The target is a TrmB family transcriptional regulator from Acidianus.

Target sequence: MERESISRYSSVLSTNSGLKVRSDQLIKAIYGLSETDLMVLKALTELNNATANQISKRINVNKSSVIKSLKILNERGFVERSKSRSAGKGRPTFVYTINIQLPSKIREDLKQLAESF

Starting minibinder sequence: SKLSEEIEERVEEIPEEAIEAAKNAKNLKEAIRFAISKMIRVLDIFEEAVEESGEEAEIDWELFFELFLDFIDVFLELIEEFERRKKG

Structure prediction before any mutation:
Amino acid sequence: MERESISRYSSVLSTNSGLKVRSDQLIKAIYGLSETDLMVLKALTELNNATANQISKRINVNKSSVIKSLKILNERGFVERSKSRSAGKGRPTFVYTINIQLPSKIREDLKQLAESF
Amino acid sequence: SKLSEEIEERVEEIPEEAIEAAKNAKNLKEAIRFAISKMIRVLDIFEEAVEESGEEAEIDWELFFELFLDFIDVFLELIEEFERRKKG
């Protein structure tokens, strides 16, 4: 499975196979997520546990944009955050993980979608 | 991992099964509802894995999201298929 970049799928396949071209658009429509949000989410699926700084370095996106995406992802139920117990100098660092209840959340979303049809 | 491979074997054919069976549906509404039921089976398998592993679950989130995106592609294909039927 070669899902290296959502933006690559959107731009390359706009005039070709509709299934792969439109998957990021449908996710955006259902959940209100940007391309940056999806890049952050994908990075977190690869890292499992990560700070905003680690994600920023992984996808080469500035930290402030990553933090905005993580807030959106947390609000939408995709990620959780916790405080790291770093050696107590300065403020604690947030660590982000995929919400382990995400399969259950998506099940409920799909049930509601099915009721709408 | 071993859990990830087991899950992949159980779910790898579900998107194609959803497309094949849903094409026999009488309308887009029925096709989409059928495809959703197949995705729910995928979610059941992942929830079972989470419950069996507890808080120590090593869920392969990359696999989960790959399958979720494949399911979204099923939705798009069904929409296009039924749009073609309306133009026939």

All structures and binding changes here are computed predictions, not laboratory measurements.

## Variant 1: Leu43, Phe64 and Glu77

The L43Y+F64K+E77I variant is predicted to bind far more weakly than the starting design, our current lead. In the lead, binder Leu43 on helix 2 and Phe64 on helix 3 both pack against target Pro103 and Ile106, while Glu77 has no consistent partner. The variant cannot be placed reliably, so it offers no contacts to compare. A charged lysine on that hydrophobic patch is a plausible cause, though the bulkier tyrosine may contribute.

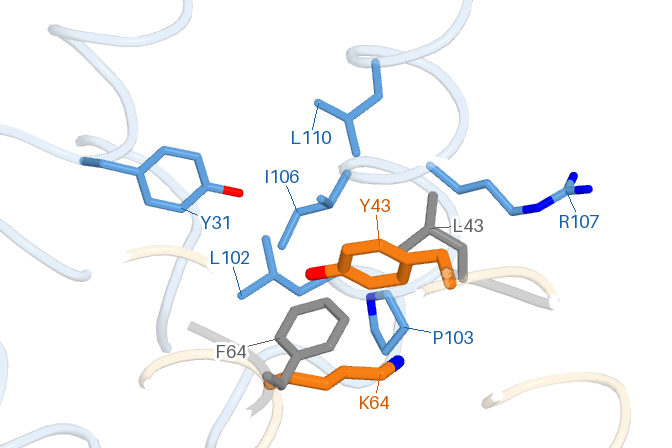
L43Y and F64K near target Pro103, Ile106 and Arg107, with old side chains gray, new ones orange and target residues blue. Here and below, any dashes link polar atoms that lie close in one sampled model; the discussion ignores those that don't recur across predictions.

## Variant 2: Asp44

What D44N does to predicted binding is essentially nothing, so the lead stays. Binder Asp44 on helix 2 forms a salt bridge with target Arg107, and asparagine replaces it with a hydrogen bond as the pose shifts. The charge seems dispensable here, perhaps because binder Glu47 also pairs with that arginine in the lead.

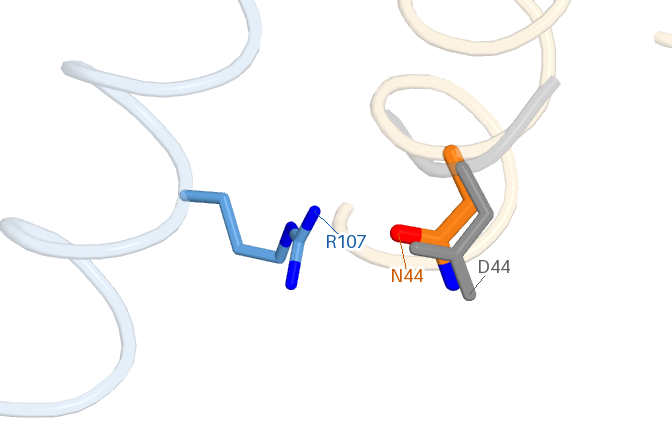
D44N beside target Arg107.

## Variant 3: Trp61, Glu66 and Ile72

With W61F+E66Q+I72Q in place, the modelled binder engages the target far worse than the lead does. All three positions lie on helix 3. In the lead, Trp61 packs among target Thr45, Ile98, Ile100, Leu102 and Pro103, Glu66 pairs with target Arg3, and Ile72 rests on target Ser23, Leu26 and Ile27. No trustworthy pose emerges. The smaller ring, the lost charge and the polar group on a greasy surface could each be responsible.

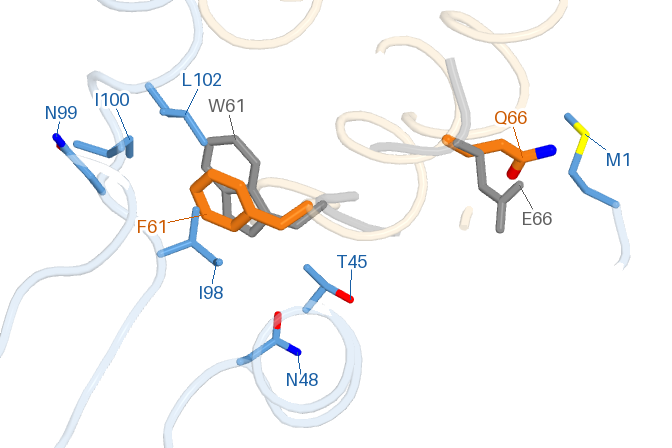
W61F and E66Q, laid onto the earlier design's pose, near target Met1, Thr45, Ile98 and Ile100.

## Variant 4: Leu43, Phe64 and Asp73

The thing to know about L43F+F64Y+D73E is that it weakens the predicted interaction, so it is set aside. Binder Tyr64 keeps the phenylalanine's partners, but Phe43 gives up target Pro103 and Arg107, packing on Ile106 and Leu110 in a shifted pose. Position 73 only grazes the target either way. I suspect the rigid ring fits poorly at 43, although the tyrosine's hydroxyl could also be unwelcome.

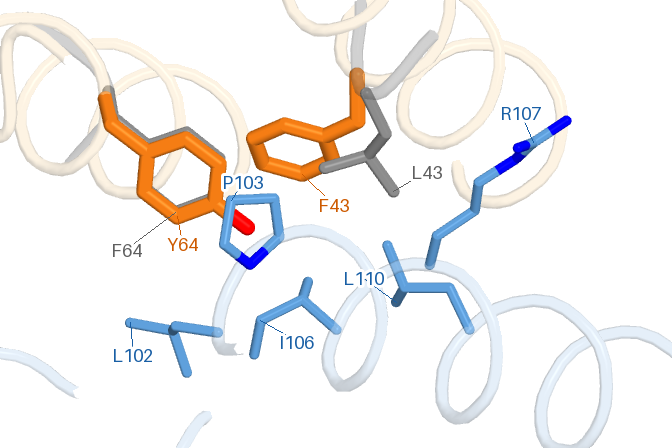
F64Y and L43F with target Leu102, Pro103, Ile106, Arg107 and Leu110.

## Variant 5: Phe65, Asp73 and Glu77

With F65Y+D73A+E77S, predicted affinity stays about where it was, and the lead is unchanged. Binder Tyr65 keeps target Leu41 and Thr45, trades Phe78 and Leu102 for Lys42, and hydrogen bonds to the backbone of Leu38. That bond may offset the lost hydrophobic packing. Binder Ala73 and Ser77 have no regular partners, and their predecessors had little to lose.

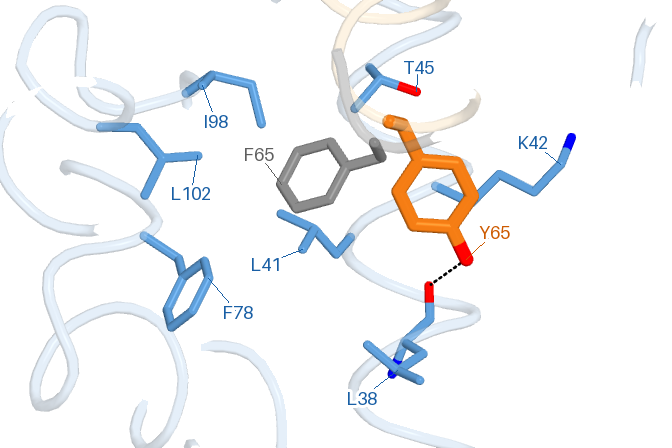
F65Y among target Leu38, Leu41, Lys42, Thr45 and Phe78.

## Variant 6: Asp44, Phe64 and Glu66

For D44E+F64R+E66P, computed binding is much weaker than the lead's, and no dependable pose is found. Arginine again puts a charge where binder Phe64 covers target Leu102, Pro103 and Ile106. Proline removes the salt bridge from binder Glu66 to target Arg3 and is likely to distort helix 3. Either looks more disruptive than lengthening the acid that faces target Arg107.

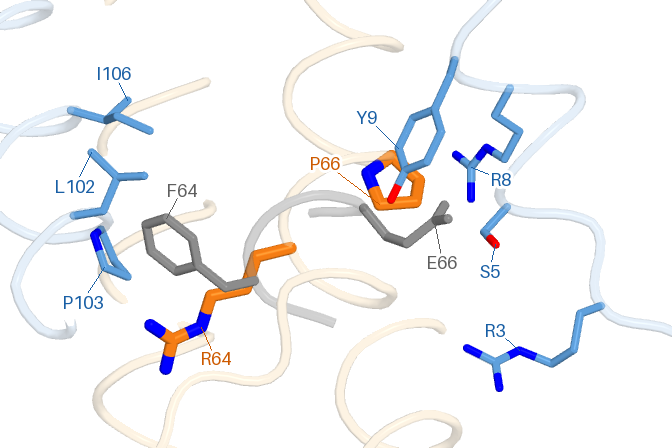
F64R and E66P near target Arg3, Leu102, Pro103 and Ile106.

## Variant 7: Glu62, Phe65 and Phe68

E62Q+F65T+F68L sharply reduces predicted binding and leaves the binder's placement uncertain. Glutamine should relieve the repulsion between binder Glu62 and target Glu46. However, the variant also removes two rings from helix 3: Phe65, which lies on target Leu41, Thr45, Phe78 and Leu102, and Phe68, which spans target Ile27 and Ile106. The smaller replacements probably leave those surfaces poorly filled.

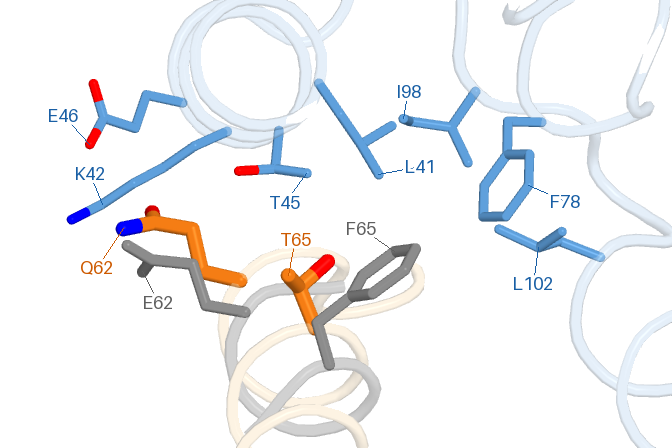
F65T and E62Q near target Leu41, Thr45, Glu46 and Phe78.

## Variant 8: Trp61, Phe75 and Leu76

With W61S+F75L+L76M in place, predicted engagement is far poorer than the lead's, again without a credible pose. Serine cannot fill the space that binder Trp61 occupies around target Ile98, Ile100 and Leu102. Further along helix 3, leucine shrinks the side chain touching target Leu26 and Leu113, and methionine alters the one beside target Arg22 and Ser23. Losing the tryptophan is the most drastic change, but it is not tested alone.

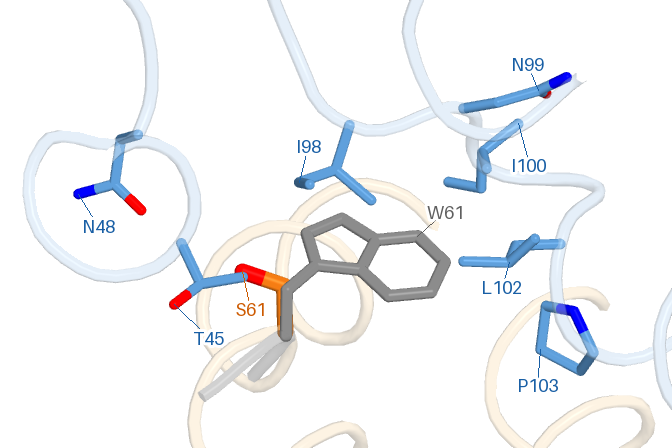
W61S with target Thr45, Ile98, Ile100, Leu102 and Pro103.

## Variant 9: Glu77

E77D strengthens the predicted interaction and becomes the current lead. Binder Glu77, late in helix 3, has no lasting contact, whereas aspartate forms a salt bridge with target Arg22. Binder Phe75 also picks up target Phe117. This single edit preserves the charge, so the gain may come from a shorter, less mobile side chain holding its carboxylate in a better place.

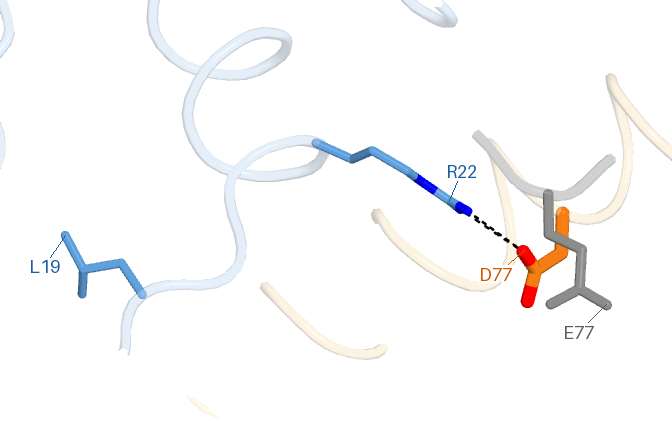
E77D near target Leu19 and Arg22.

## Variant 10: Lys29, Arg33 and Val50

With K29S+R33K+V50I, predicted affinity rises, and all three helix 2 edits are carried forward. Binder Ser29 retains the lysine's packing and hydrogen bond at target Phe117. Lys33 loses the arginine's bond to the backbone of target Ala114 and only brushes the surface. Ile50 keeps target Ile100 and reaches Pro103 too. That extra hydrophobic contact could explain the gain, but the pose also moves and the edits cannot be separated.

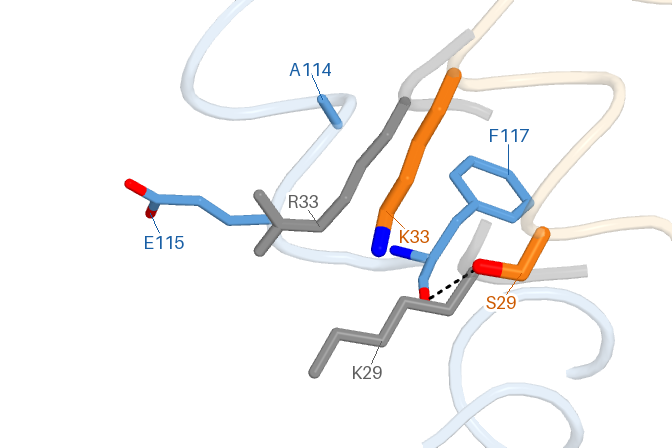
K29S and R33K near target Ala114, Glu115 and Phe117.

## Variant 11: Glu58, Phe68 and Glu83

The E58R+F68M+E83L variant is expected to bind more weakly than the lead and is dropped. Binder positions 58, in a loop, and 83, late in helix 3, stay clear of the target before and after. Met68 fails to hold the phenylalanine's contacts with target Ile27 and Ile106, and binder Phe71 and Phe75 also lose packing as the pose shifts. The ring's broad face seems hard to replace with a flexible chain.

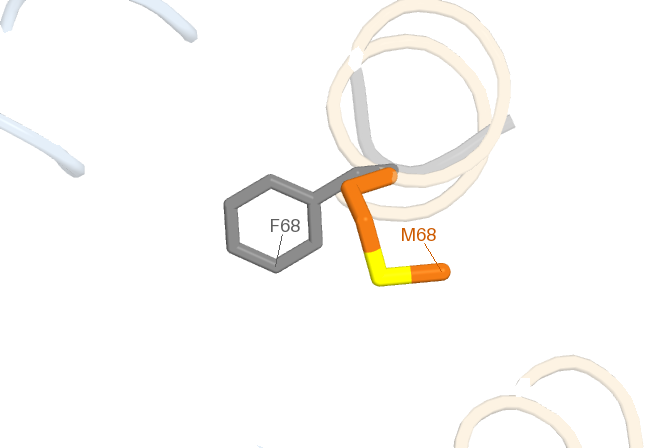
F68M, with the old binder laid onto the new pose and no target residue close enough to draw.

## Variant 12: Pro15, Asn27 and Glu83

What P15K+N27S+E83L does to modelled binding is reduce it, so the lead stands. None of these binder positions, in helix 1, a loop and helix 3, touches the target consistently in either design. Elsewhere, binder Phe71 and Phe75 lose hydrophobic partners while Ile40 gains some. The effect may be indirect, since the edited residues' own contacts do not explain it.

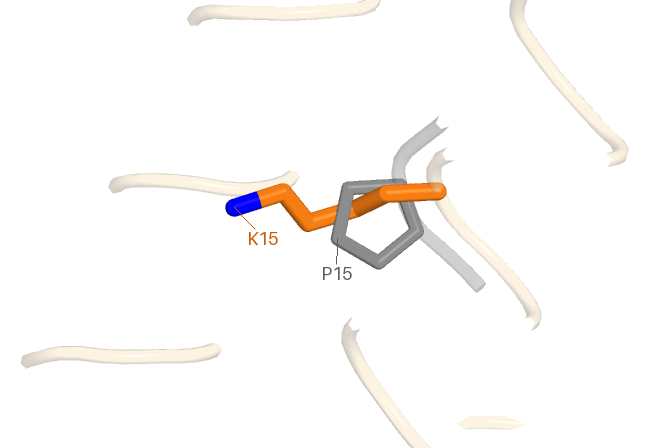
P15K, with the old binder laid onto the new pose and no target residue near enough to show.

## Variant 13: Leu3, Glu58 and Leu69

With L3P+E58R+L69M in place, the target is predicted to be engaged about as well as by the lead, which is kept. Binder positions 3 and 58 remain out of contact. In this lead, Leu69 on helix 3 touches only target Ser23, and the longer methionine adds Asp24 and Ile27. The broader contact brings no net benefit in this combination.

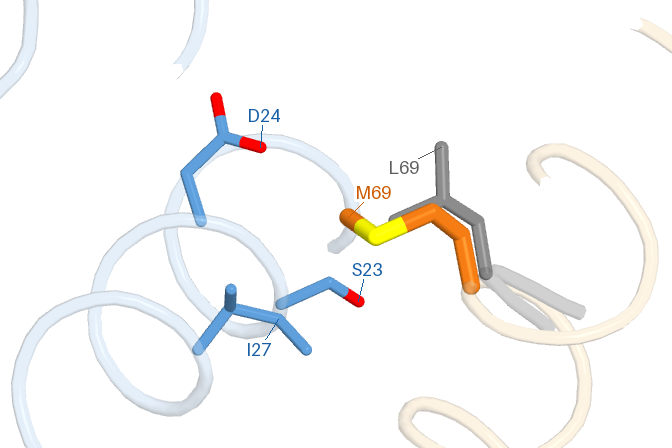
L69M against target Ser23, Asp24 and Ile27.

## Variant 14: Ala35, Leu43 and Asp44

A35G+L43M+D44E leaves the predicted interaction much as it was and is not adopted. Binder Met43 keeps the leucine's partners, target Pro103, Ile106 and Arg107, as a flexible side chain of similar size might. Glu44 lies against that arginine without the salt bridge, and position 35 has no partner either way. The pose shifts, with gains and losses that appear to balance.

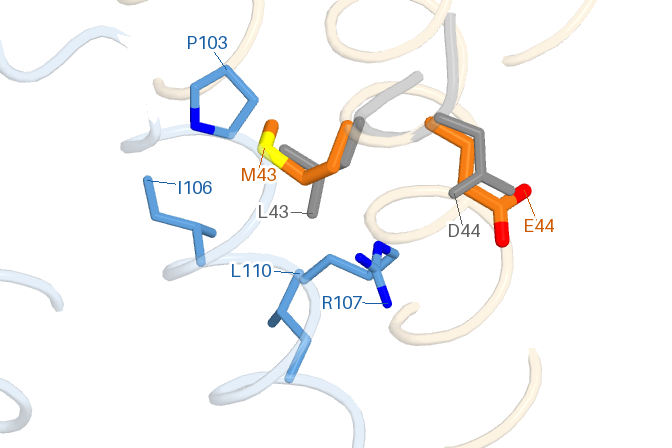
L43M and D44E near target Pro103, Ile106, Arg107 and Leu110, with the old binder laid onto the new pose.

## Variant 15: Leu43, Leu63 and Glu83

With L43M+L63F+E83L, computed affinity rises, making this the current lead. Binder Met43 again preserves the leucine's contacts, while Phe63 and Leu83 make no sustained ones. In the shifted pose, binder Lys33 and Ile36 take hold of target Phe117. Similar gains accompanied variant 14 without improvement, and E83L also appeared in two variants predicted to be weaker, so the contacts do not reveal the cause.

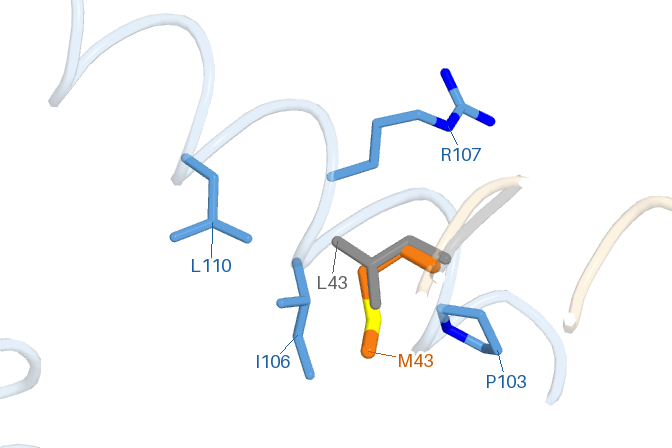
L43M by target Pro103, Ile106, Arg107 and Leu110, with the old binder laid onto the new pose.

## Variant 16: Glu66, Leu69 and Val74

For E66D+L69M+V74F, predicted binding is stronger than the lead's, and all three helix 3 edits are kept. Binder Glu66, by now paired with target Lys20, becomes an aspartate that bridges target Arg3 and Lys42. Met69 adds target Asp24, and Phe74 extends the valine's contact with target Tyr9 to Leu13. Binder Asp70 and Phe71 also gain target Arg3 and Ile6, respectively. A fuller grip near the target's N-terminus is a reasonable explanation, though no edit is isolated.

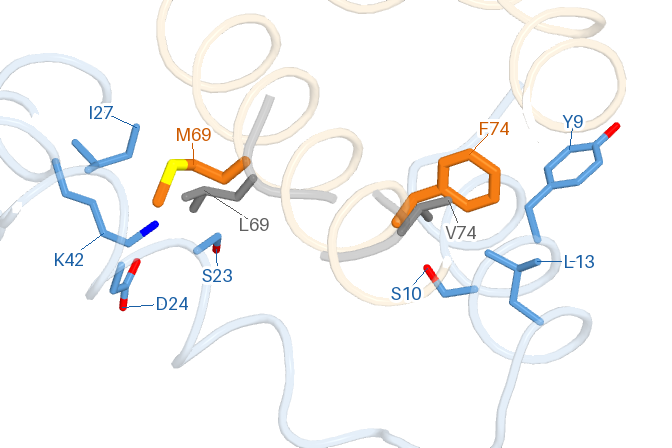
L69M and V74F with target Tyr9, Leu13, Ser23, Asp24 and Ile27.

## Variant 17: Ala18, Asp44 and Leu67

A18L+D44E+L67Q reduces predicted binding, and the lead remains. Binder Glu44 again touches target Arg107 without a salt bridge, Gln67 loses the leucine's faint contact with target Ile6, and position 18 has no partner. Since losing that bridge was tolerated in variants 2 and 14, it is a doubtful explanation alone. Changed packing within the binder may contribute.

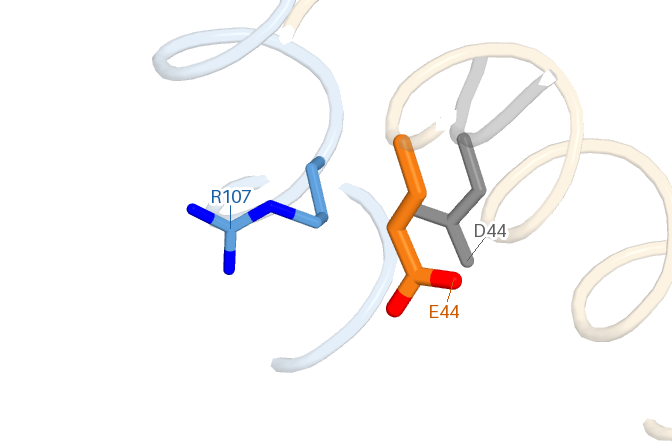
D44E beside target Arg107.

## Variant 18: Trp61, Asp66 and Asp77

With W61V+D66Q+D77L in place, modelled engagement is far worse than the lead's, and no reliable pose remains. Valine is much too small to cover the site of binder Trp61, and glutamine cannot keep the salt bridges to target Arg3 and Lys42. Binder Asp77 now rests on target Leu13, where leucine seems chemically reasonable, so the other two edits are the likelier causes.

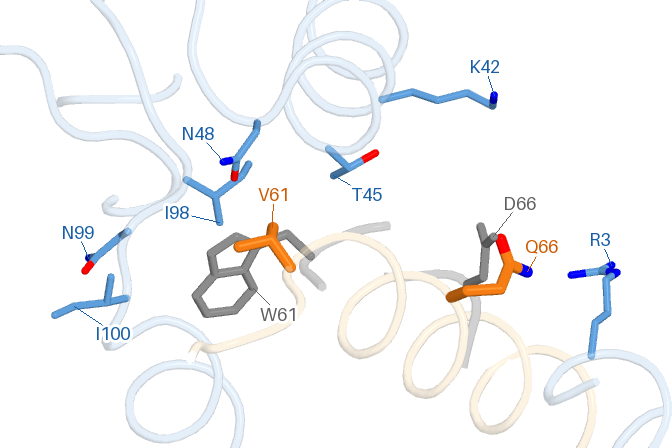
W61V and D66Q near target Arg3, Lys42, Thr45, Ile98 and Ile100.

## What the predictions favor

The best design is variant 16, with a confidently modelled interface and far better predicted binding than the start. It carries K29S+R33K+L43M+V50I+E66D+L63F+L69M+V74F+E77D+E83L.

Final sequence: SKLSEEIEERVEEIPEEAIEAAKNAKNLSEAIKFAISKMIRVMDIFEEAIEESGEEAEIDWEFFFDLFMDFIDFFLDLIEEFLRRKKG

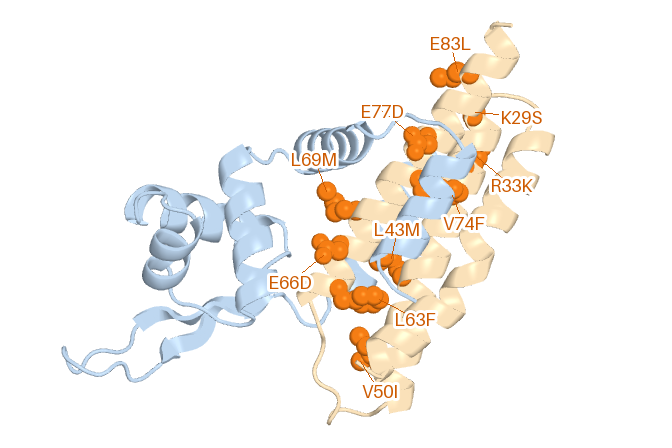
The final complex, with the target pale blue, the binder pale orange and side chains that differ from the start as orange spheres.

The predictions favor an aromatic face on binder helix 3: tryptophan at 61 against target Ile98, Ile100 and Leu102, phenylalanine at 64 and 68 around target Ile106, and phenylalanine or tyrosine at 65 on target Leu41 and Thr45. Met69 and Ile72 cover target Ile27, while Phe74 reaches target Tyr9 and Leu13. On helix 2, aliphatic side chains at 36, 39, 40 and 43 line the target's C-terminal helix, with leucine or methionine suiting 43.

Around this core, the models favor short acids. Binder Asp66 and Asp70 meet target Arg3, and aspartate at 77 is the one isolated gain, although its salt bridge to target Arg22 does not survive in the final pose. Binder Asp44 and Glu47 pair with target Arg107, where asparagine at 44 also serves.

The predictions argue against shrinking the aromatics at 61, 65 or 68, putting a positive charge at 64 or a ring at 43, and removing the acid at 66. Each was tried only alongside other edits, so these cautions remain inferences.